# Fitting a minibinder to the helices of an FlxA-like protein

A helical surface that mixes oily side chains with polar and charged ones poses a chemical problem: a binder has to cover the former without stranding the latter away from water or a partner. Here that surface belongs to an FlxA-like protein from Oxalobacteraceae.

Target sequence: MVSSVLSGSARRMELSVSAQDQISMILKSIKGLRKKVVLLQKQLMEETDPQARVLLSKQIQDLQNTIALLERQIAQIEEAERRRAQMRQQAQLDMAAEHKRREQ

Starting minibinder, 89 residues: SAEEAAEAQRTFEELLKVVQSIKDTIEAAEAAGALGEEFVEIILELAILIPLALGFDAGGYRRVRRRIRRLGRRVRRFRRRLFRRLRRR

In silico complex, binder last:
Amino acid sequence: MVSSVLSGSARRMELSVSAQDQISMILKSIKGLRKKVVLLQKQLMEETDPQARVLLSKQIQDLQNTIALLERQIAQIEEAERRRAQMRQQAQLDMAAEHKRREQ
Amino acid sequence: SAEEAAEAQRTFEELLKVVQSIKDTIEAAEAAGALGEEFVEIILELAILIPLALGFDAGGYRRVRRRIRRLGRRVRRFRRRLFRRLRRR
Repeated sequence: MVSSVLSGSARRMELSVSAQDQISMILKSIKGLRKKVVLLQKQLMEETDPQARVLLSKQIQDLQNTIALLERQIAQIEEAERRRAQMRQQAQLDMAAEHKRREQ
Repeated sequence: SAEEAAEAQRTFEELLKVVQSIKDTIEAAEAAGALGEEFVEIILELAILIPLALGFDAGGYRRVRRRIRRLGRRVRRFRRRLFRRLRRR
């Protein structure tokens, strides 16, 4: 769809400052979670107690699931911005067409 | 210190319980078309609390746990509103 190509470029250029700030905050949290995962993975490599290993493995999995949740939210923020930009662009086109009809 | 690490771990474990509650709510939120502004606000508060629970900022862990519990209550209230919407449909 041709509008999809234009919307693709416009979506990146039309991300609001608020959406960019939200995504940046989420990315900082993901970075912190990834660092914690690395630390827990190193701890797991040295752990010999079976119950402690199960706990560490669960904690690692929980952190990775949290990262996936946050990554999904970034994608949803971007999609919402694209939809909002498309609606704004259509309204501008509608207003331009209305103005042109009145001048006739 | 070891005490600070233990407090951070306890606090983060409490936060993970709220994350699970959010994950359990996602299907209902998607079905209700409610992955918009209120859900985004919930995720942003989660994102704020993560560095605090990891000990990146010098805040009292008790204060952070209080905010985590408040977020949990917000998620449960959000879930109840979604459930009411789905029943009406």

The binder's first helix lies mainly along the target stretch from D62 to L69, while its second follows Q22 to K36 and also reaches L69 and Q73. Nothing was measured in a lab: the structures are computed, and each effect is judged from the predicted interface.

## 1. F12R

F12R is predicted to bind far more weakly than the starting design. On the binder's first helix, F12 rests against target L33 and L63, whereas the arginine variant cannot be docked reliably. A charge probably makes a poor neighbor for these leucines.

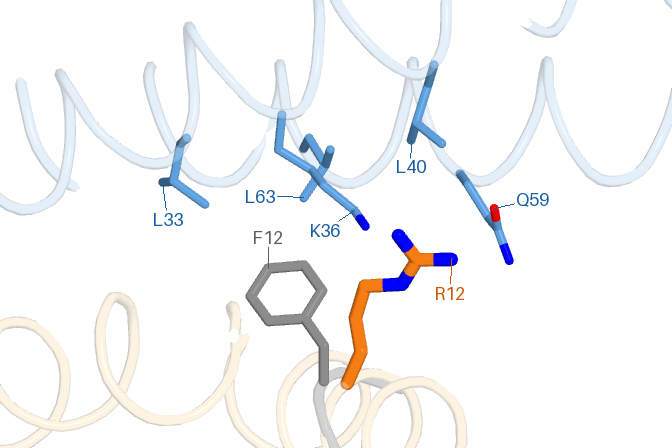
F12R laid onto the earlier pose, with the old side chain gray, the new one orange, and target residues including L33 and L63 blue. Throughout, dashed lines are the polar contacts of just the one model drawn; a bond that most other predictions lack is treated as absent in the text.

## 2. I22W

I22W underperforms badly in silico. The first-helix isoleucine meets target L69, and with tryptophan the binder's placement becomes uncertain. Both residues are hydrophobic, so size or shape is the likely problem.

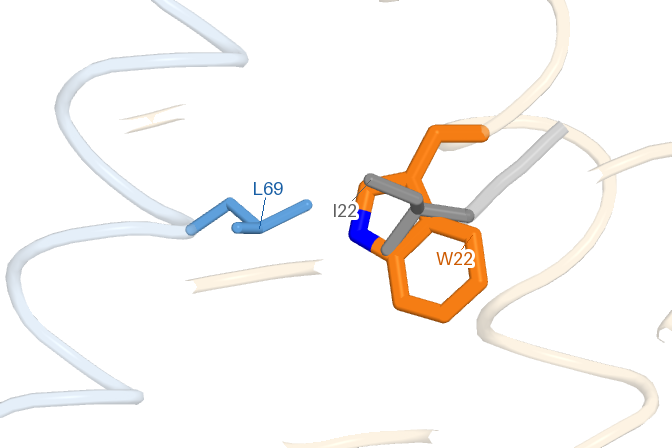
I22W beside target L69.

## 3. F12Y and I48L

Together, F12Y and I48L are predicted to bind much more weakly. Originally F12 touches target L33 and L63, and second-helix I48 touches target M25. No dependable complex emerges after these modest changes, and either the added hydroxyl or the shifted branch could be responsible.

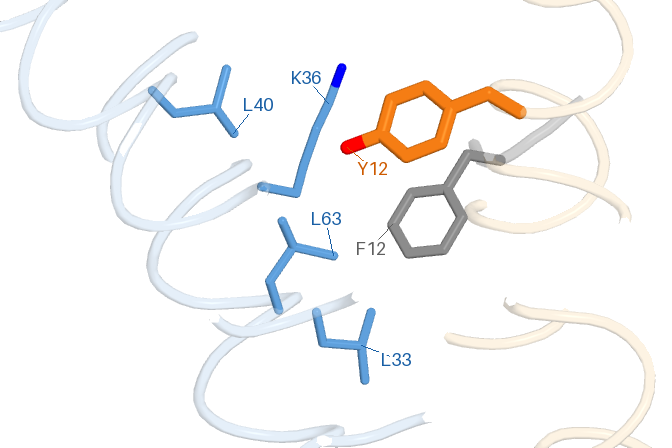
F12Y with target L33, K36, L40 and L63.

## 4. A47E

With A47E, predicted binding is far weaker. This second-helix alanine nestles against target M25 and I26, with its backbone hydrogen-bonded to target S29. The variant has no clear binding mode, plausibly because glutamate brings bulk and charge into a snug, largely oily spot.

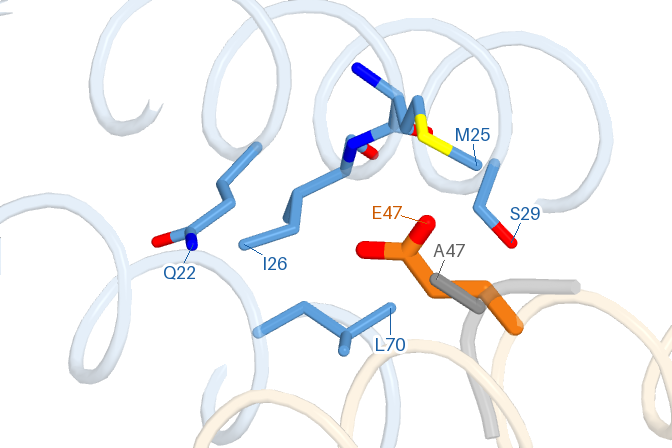
A47E among target M25, I26 and S29.

## 5. L35Y and I43A

The pair L35Y and I43A underperforms by a wide margin in silico. Binder L35, in a loop, only grazes target Q76, while second-helix I43 leans on target L69 and Q73. Lost packing or a bulkier loop could be at fault, but the variant's structure is too uncertain to say.

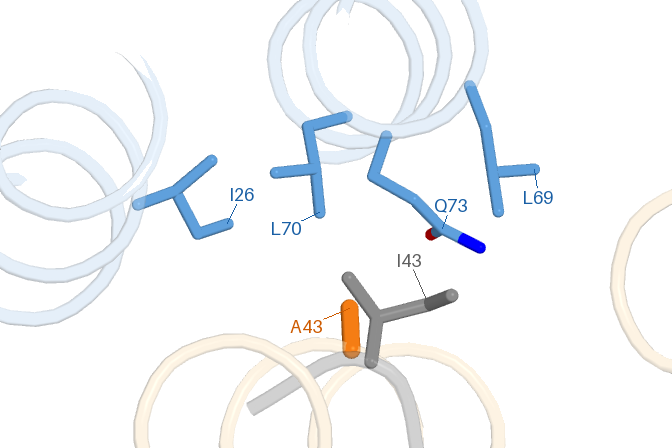
I43A facing target I26, L69, L70 and Q73.

## 6. F12K

F12K is predicted to bind far more weakly. As with arginine, no trustworthy arrangement is found, reinforcing the inference that target L33 and L63 prefer a nonpolar ring to a flexible, charged chain.

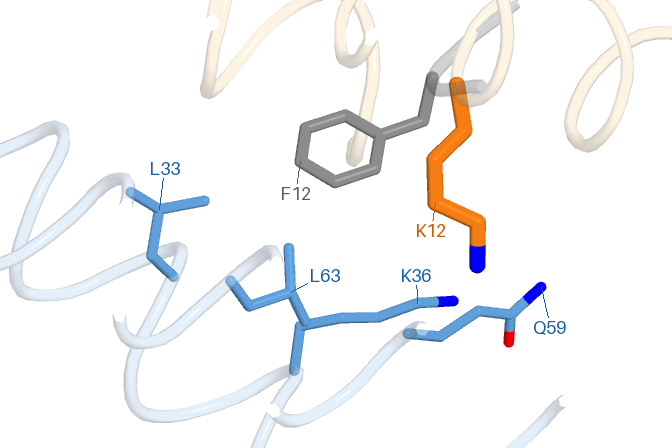
F12K laid onto the earlier pose, near target L33, K36 and L63.

## 7. E13I and L44H

Combining E13I with L44H weakens predicted binding. First-helix E13 hardly reaches target Q59, whereas second-helix L44 sits against target Q22 and I26. That makes the more polar histidine a suspect, though the changes are not separated and the new contacts are unresolved.

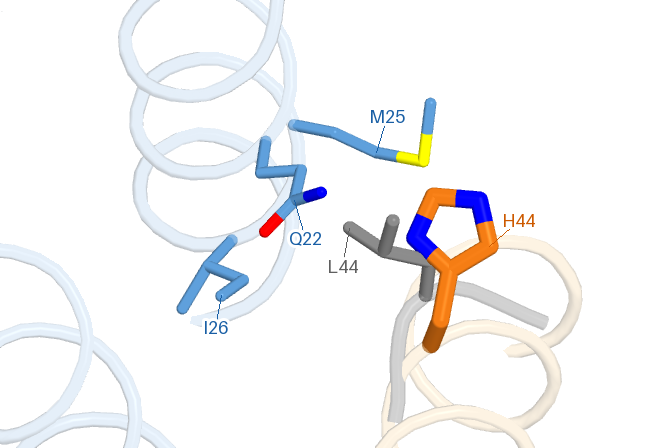
L44H with target Q22, M25 and I26.

## 8. F12S and L44W

A variant carrying F12S and L44W underperforms severely in silico. Serine removes the ring that covers target L33 and L63, and tryptophan may crowd target Q22 and I26. Either could explain why the binder cannot be placed convincingly.

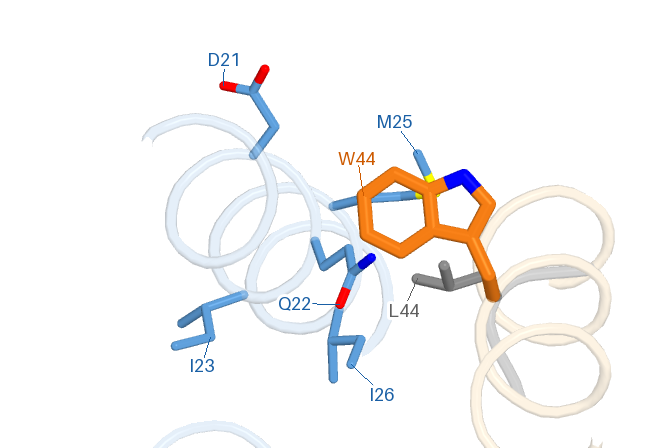
L44W laid onto the earlier pose, near target Q22, M25 and I26.

## 9. I43S and F56M

I43S with F56M leaves predicted binding about the same, and neither is kept. Serine gives up target L69 but stays against Q73 and hydrogen-bonds to it, perhaps offsetting the loss in a way alanine's side chain cannot. In a binder loop, methionine touches target G32 just as phenylalanine does.

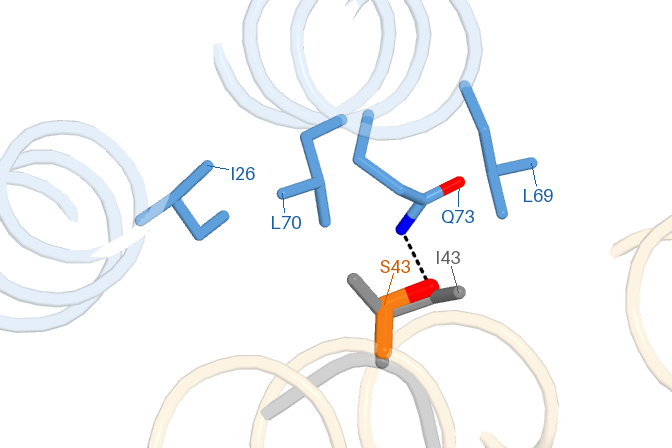
I43S facing target I26, L69, L70 and Q73.

## 10. L44R

L44R underperforms in silico, leaving the starting sequence as the best design so far. Leucine's fit against target Q22 and I26 gives way to an uncertain complex. Along with the histidine and tryptophan variants, this suggests a preference for a medium-sized aliphatic side chain.

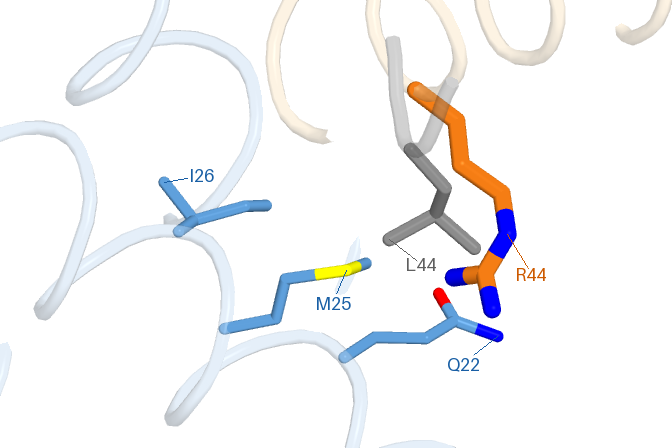
L44R with target Q22, M25 and I26.

## 11. K23R

K23R is predicted to bind more tightly and becomes the best design so far. The first-helix lysine only brushes target N65 and L69, while arginine settles against N65. The charge is unchanged, so longer reach and a broad, flat tip probably account for the gain.

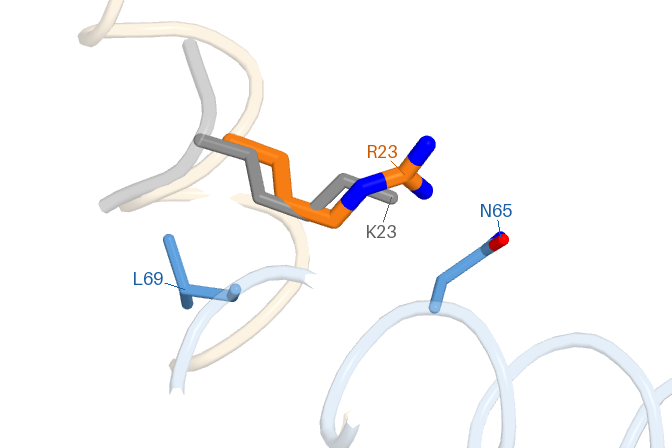
K23R beside target N65 and L69.

## 12. I26R

Added to K23R, I26R outperforms the best design so far by a large margin in silico and is kept. The binder's first-helix isoleucine scarcely meets target L69 and R72. Arginine lies against R72 and hydrogen-bonds to target Q76, which apparently outweighs the repulsion between neighboring positive charges. Elsewhere, binder R23 gains contact with target L69, and target L33 trades binder F12 for L54.

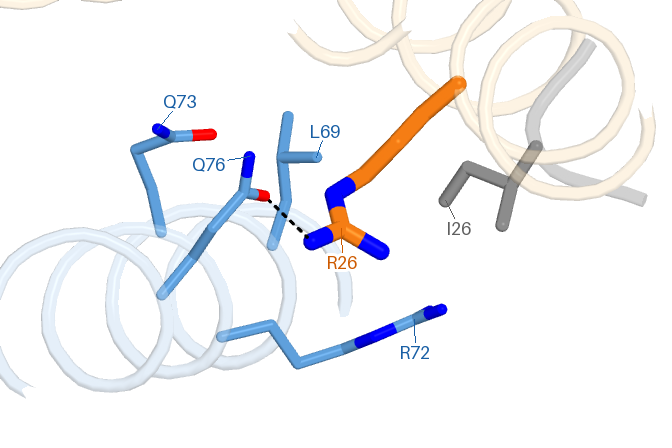
I26R with target L69, R72, Q73 and Q76.

## 13. L46F

L46F is predicted to bind more weakly. The second-helix leucine skims target L69 and L70, while phenylalanine presses on T66 and L70. However, binder I43 loses target L69, so the ring may make its own contacts at a neighbor's expense.

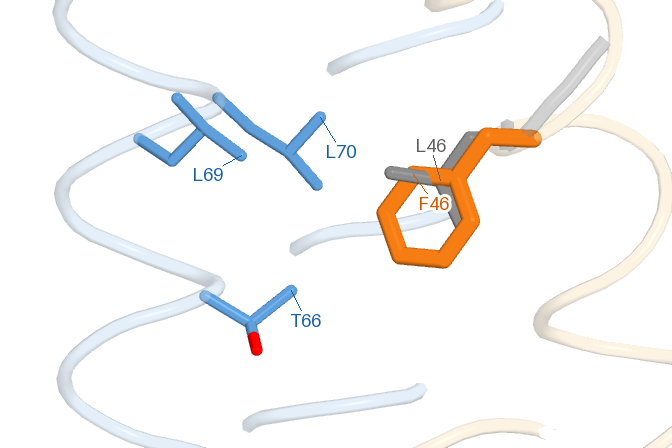
L46F near target T66, L69 and L70.

## 14. R26Y and L54F

R26Y plus L54F underperforms heavily in silico. Tyrosine contacts target L69 and hydrogen-bonds to R72, removing the like-charge pairing but also the bond to target Q76. On the second helix, F54 keeps leucine's target partners G32, L33 and K36. These contacts do not readily explain so large a drop, and neither change can be singled out.

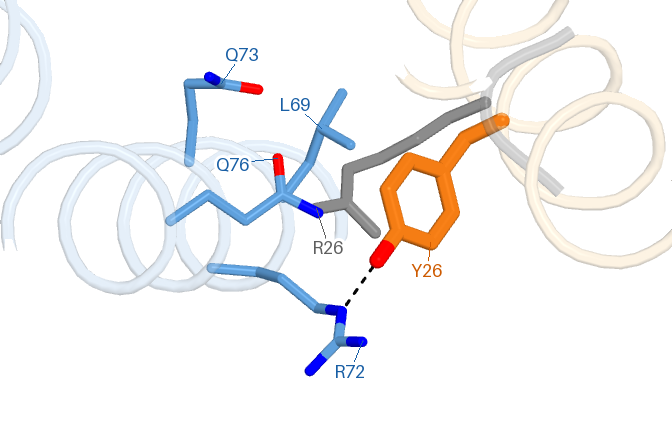
R26Y with target L69, R72, Q73 and Q76.

## 15. V40N and P51L

With V40N and P51L, the design is predicted to bind more tightly, and both second-helix changes are carried forward. Valine makes only glancing contact with target Q22 and Q73, whereas asparagine hydrogen-bonds to both, bridging the target's helices. Leucine rests on target K28 and S29, where proline just grazes S29, and removing proline may also steady the binder's helix. Binder F12 regains target L33. Either change, or both, could supply the benefit.

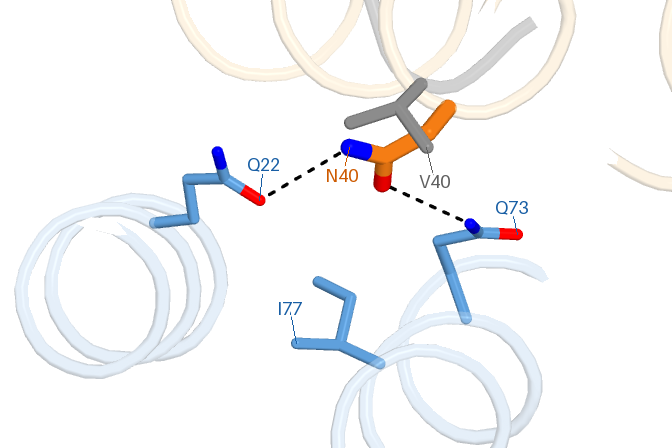
V40N with target Q22, Q73 and I77.

## 16. F39Q and N40Y

Predicted binding is far weaker with F39Q and N40Y. Second-helix position 39 stays marginal, near target Q73. Tyrosine at 40 lies against target Q73 and I77 but forfeits the bridging hydrogen bonds. Although binder R26 gains a bond to Q73, binder I22, R26 and L54 lose their packing against target L69, R72 and K36, respectively, suggesting a wider disturbance.

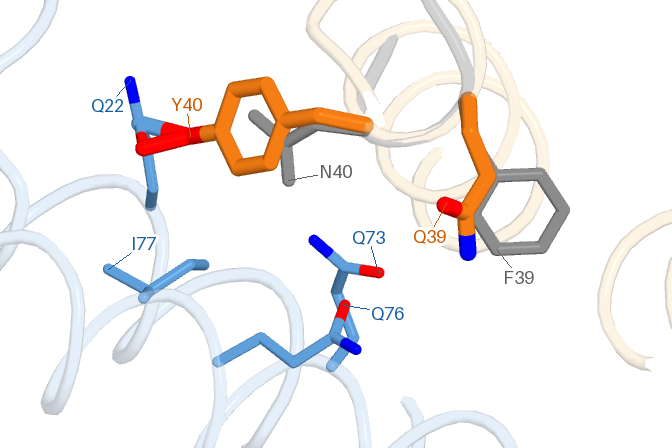
N40Y and F39Q near target Q22, Q73, Q76 and I77, with the old binder laid onto the new pose.

## 17. I48V

I48V performs about level with the best design so far in silico and is not adopted. Valine still reaches target M25, so isoleucine's extra carbon seems dispensable.

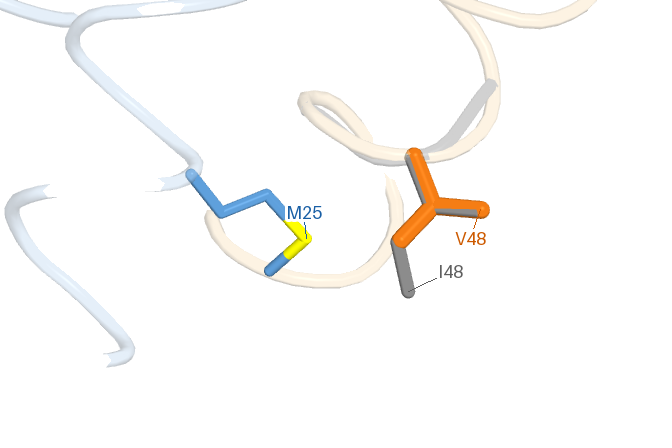
I48V beside target M25.

## The final design

The overall best design carries K23R, I26R, V40N and P51L. It is predicted to bind far more tightly than the start, with a confidently modelled interface.

Final sequence: SAEEAAEAQRTFEELLKVVQSIRDTREAAEAAGALGEEFNEIILELAILILLALGFDAGGYRRVRRRIRRLGRRVRRFRRRLFRRLRRR

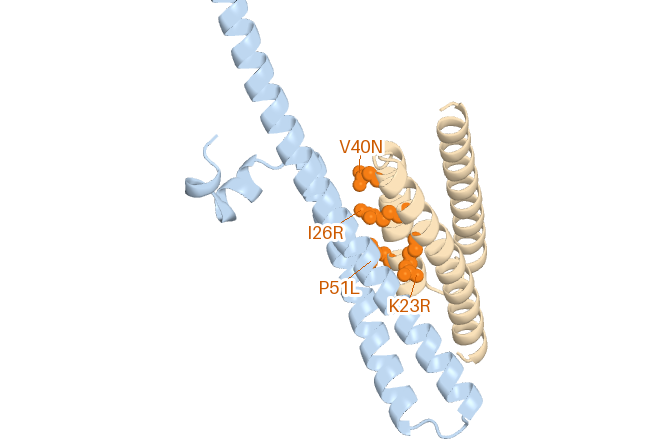
The final complex, with the target pale blue, the binder pale orange and the changed side chains as orange spheres.

## What this target wants

The predictions favor a closely fitted nonpolar core. On the binder's first helix, F12 covers target L33, K36 and L63, while L16, V19 and I22 track target D62, T66 and L69. On the second, aliphatic L44 and small A47 meet target I26, isoleucine or valine at 48 meets target M25, and I50, L51 and L54 cover the target from K28 to K36. Binder position 43 takes isoleucine or, at least alongside F56M, a serine that bonds to target Q73.

Around that core, the predictions favor polar side chains that reach a partner: arginine at 23 for target N65, arginine at 26 for target R72, and asparagine at 40 (introduced together with L51) between target Q22 and Q73. In the final model, binder R26 no longer shows its bond to target Q76, and binder E30 forms a salt bridge with target R72 that may ease the nearby repulsion.

The predictions argue against charge at binder positions 12, 44 and 47, and against bulky rings at 22 and 46. Aromatic replacements at 26, 40, 44 and 54 are also suspect, though each appears only alongside another change.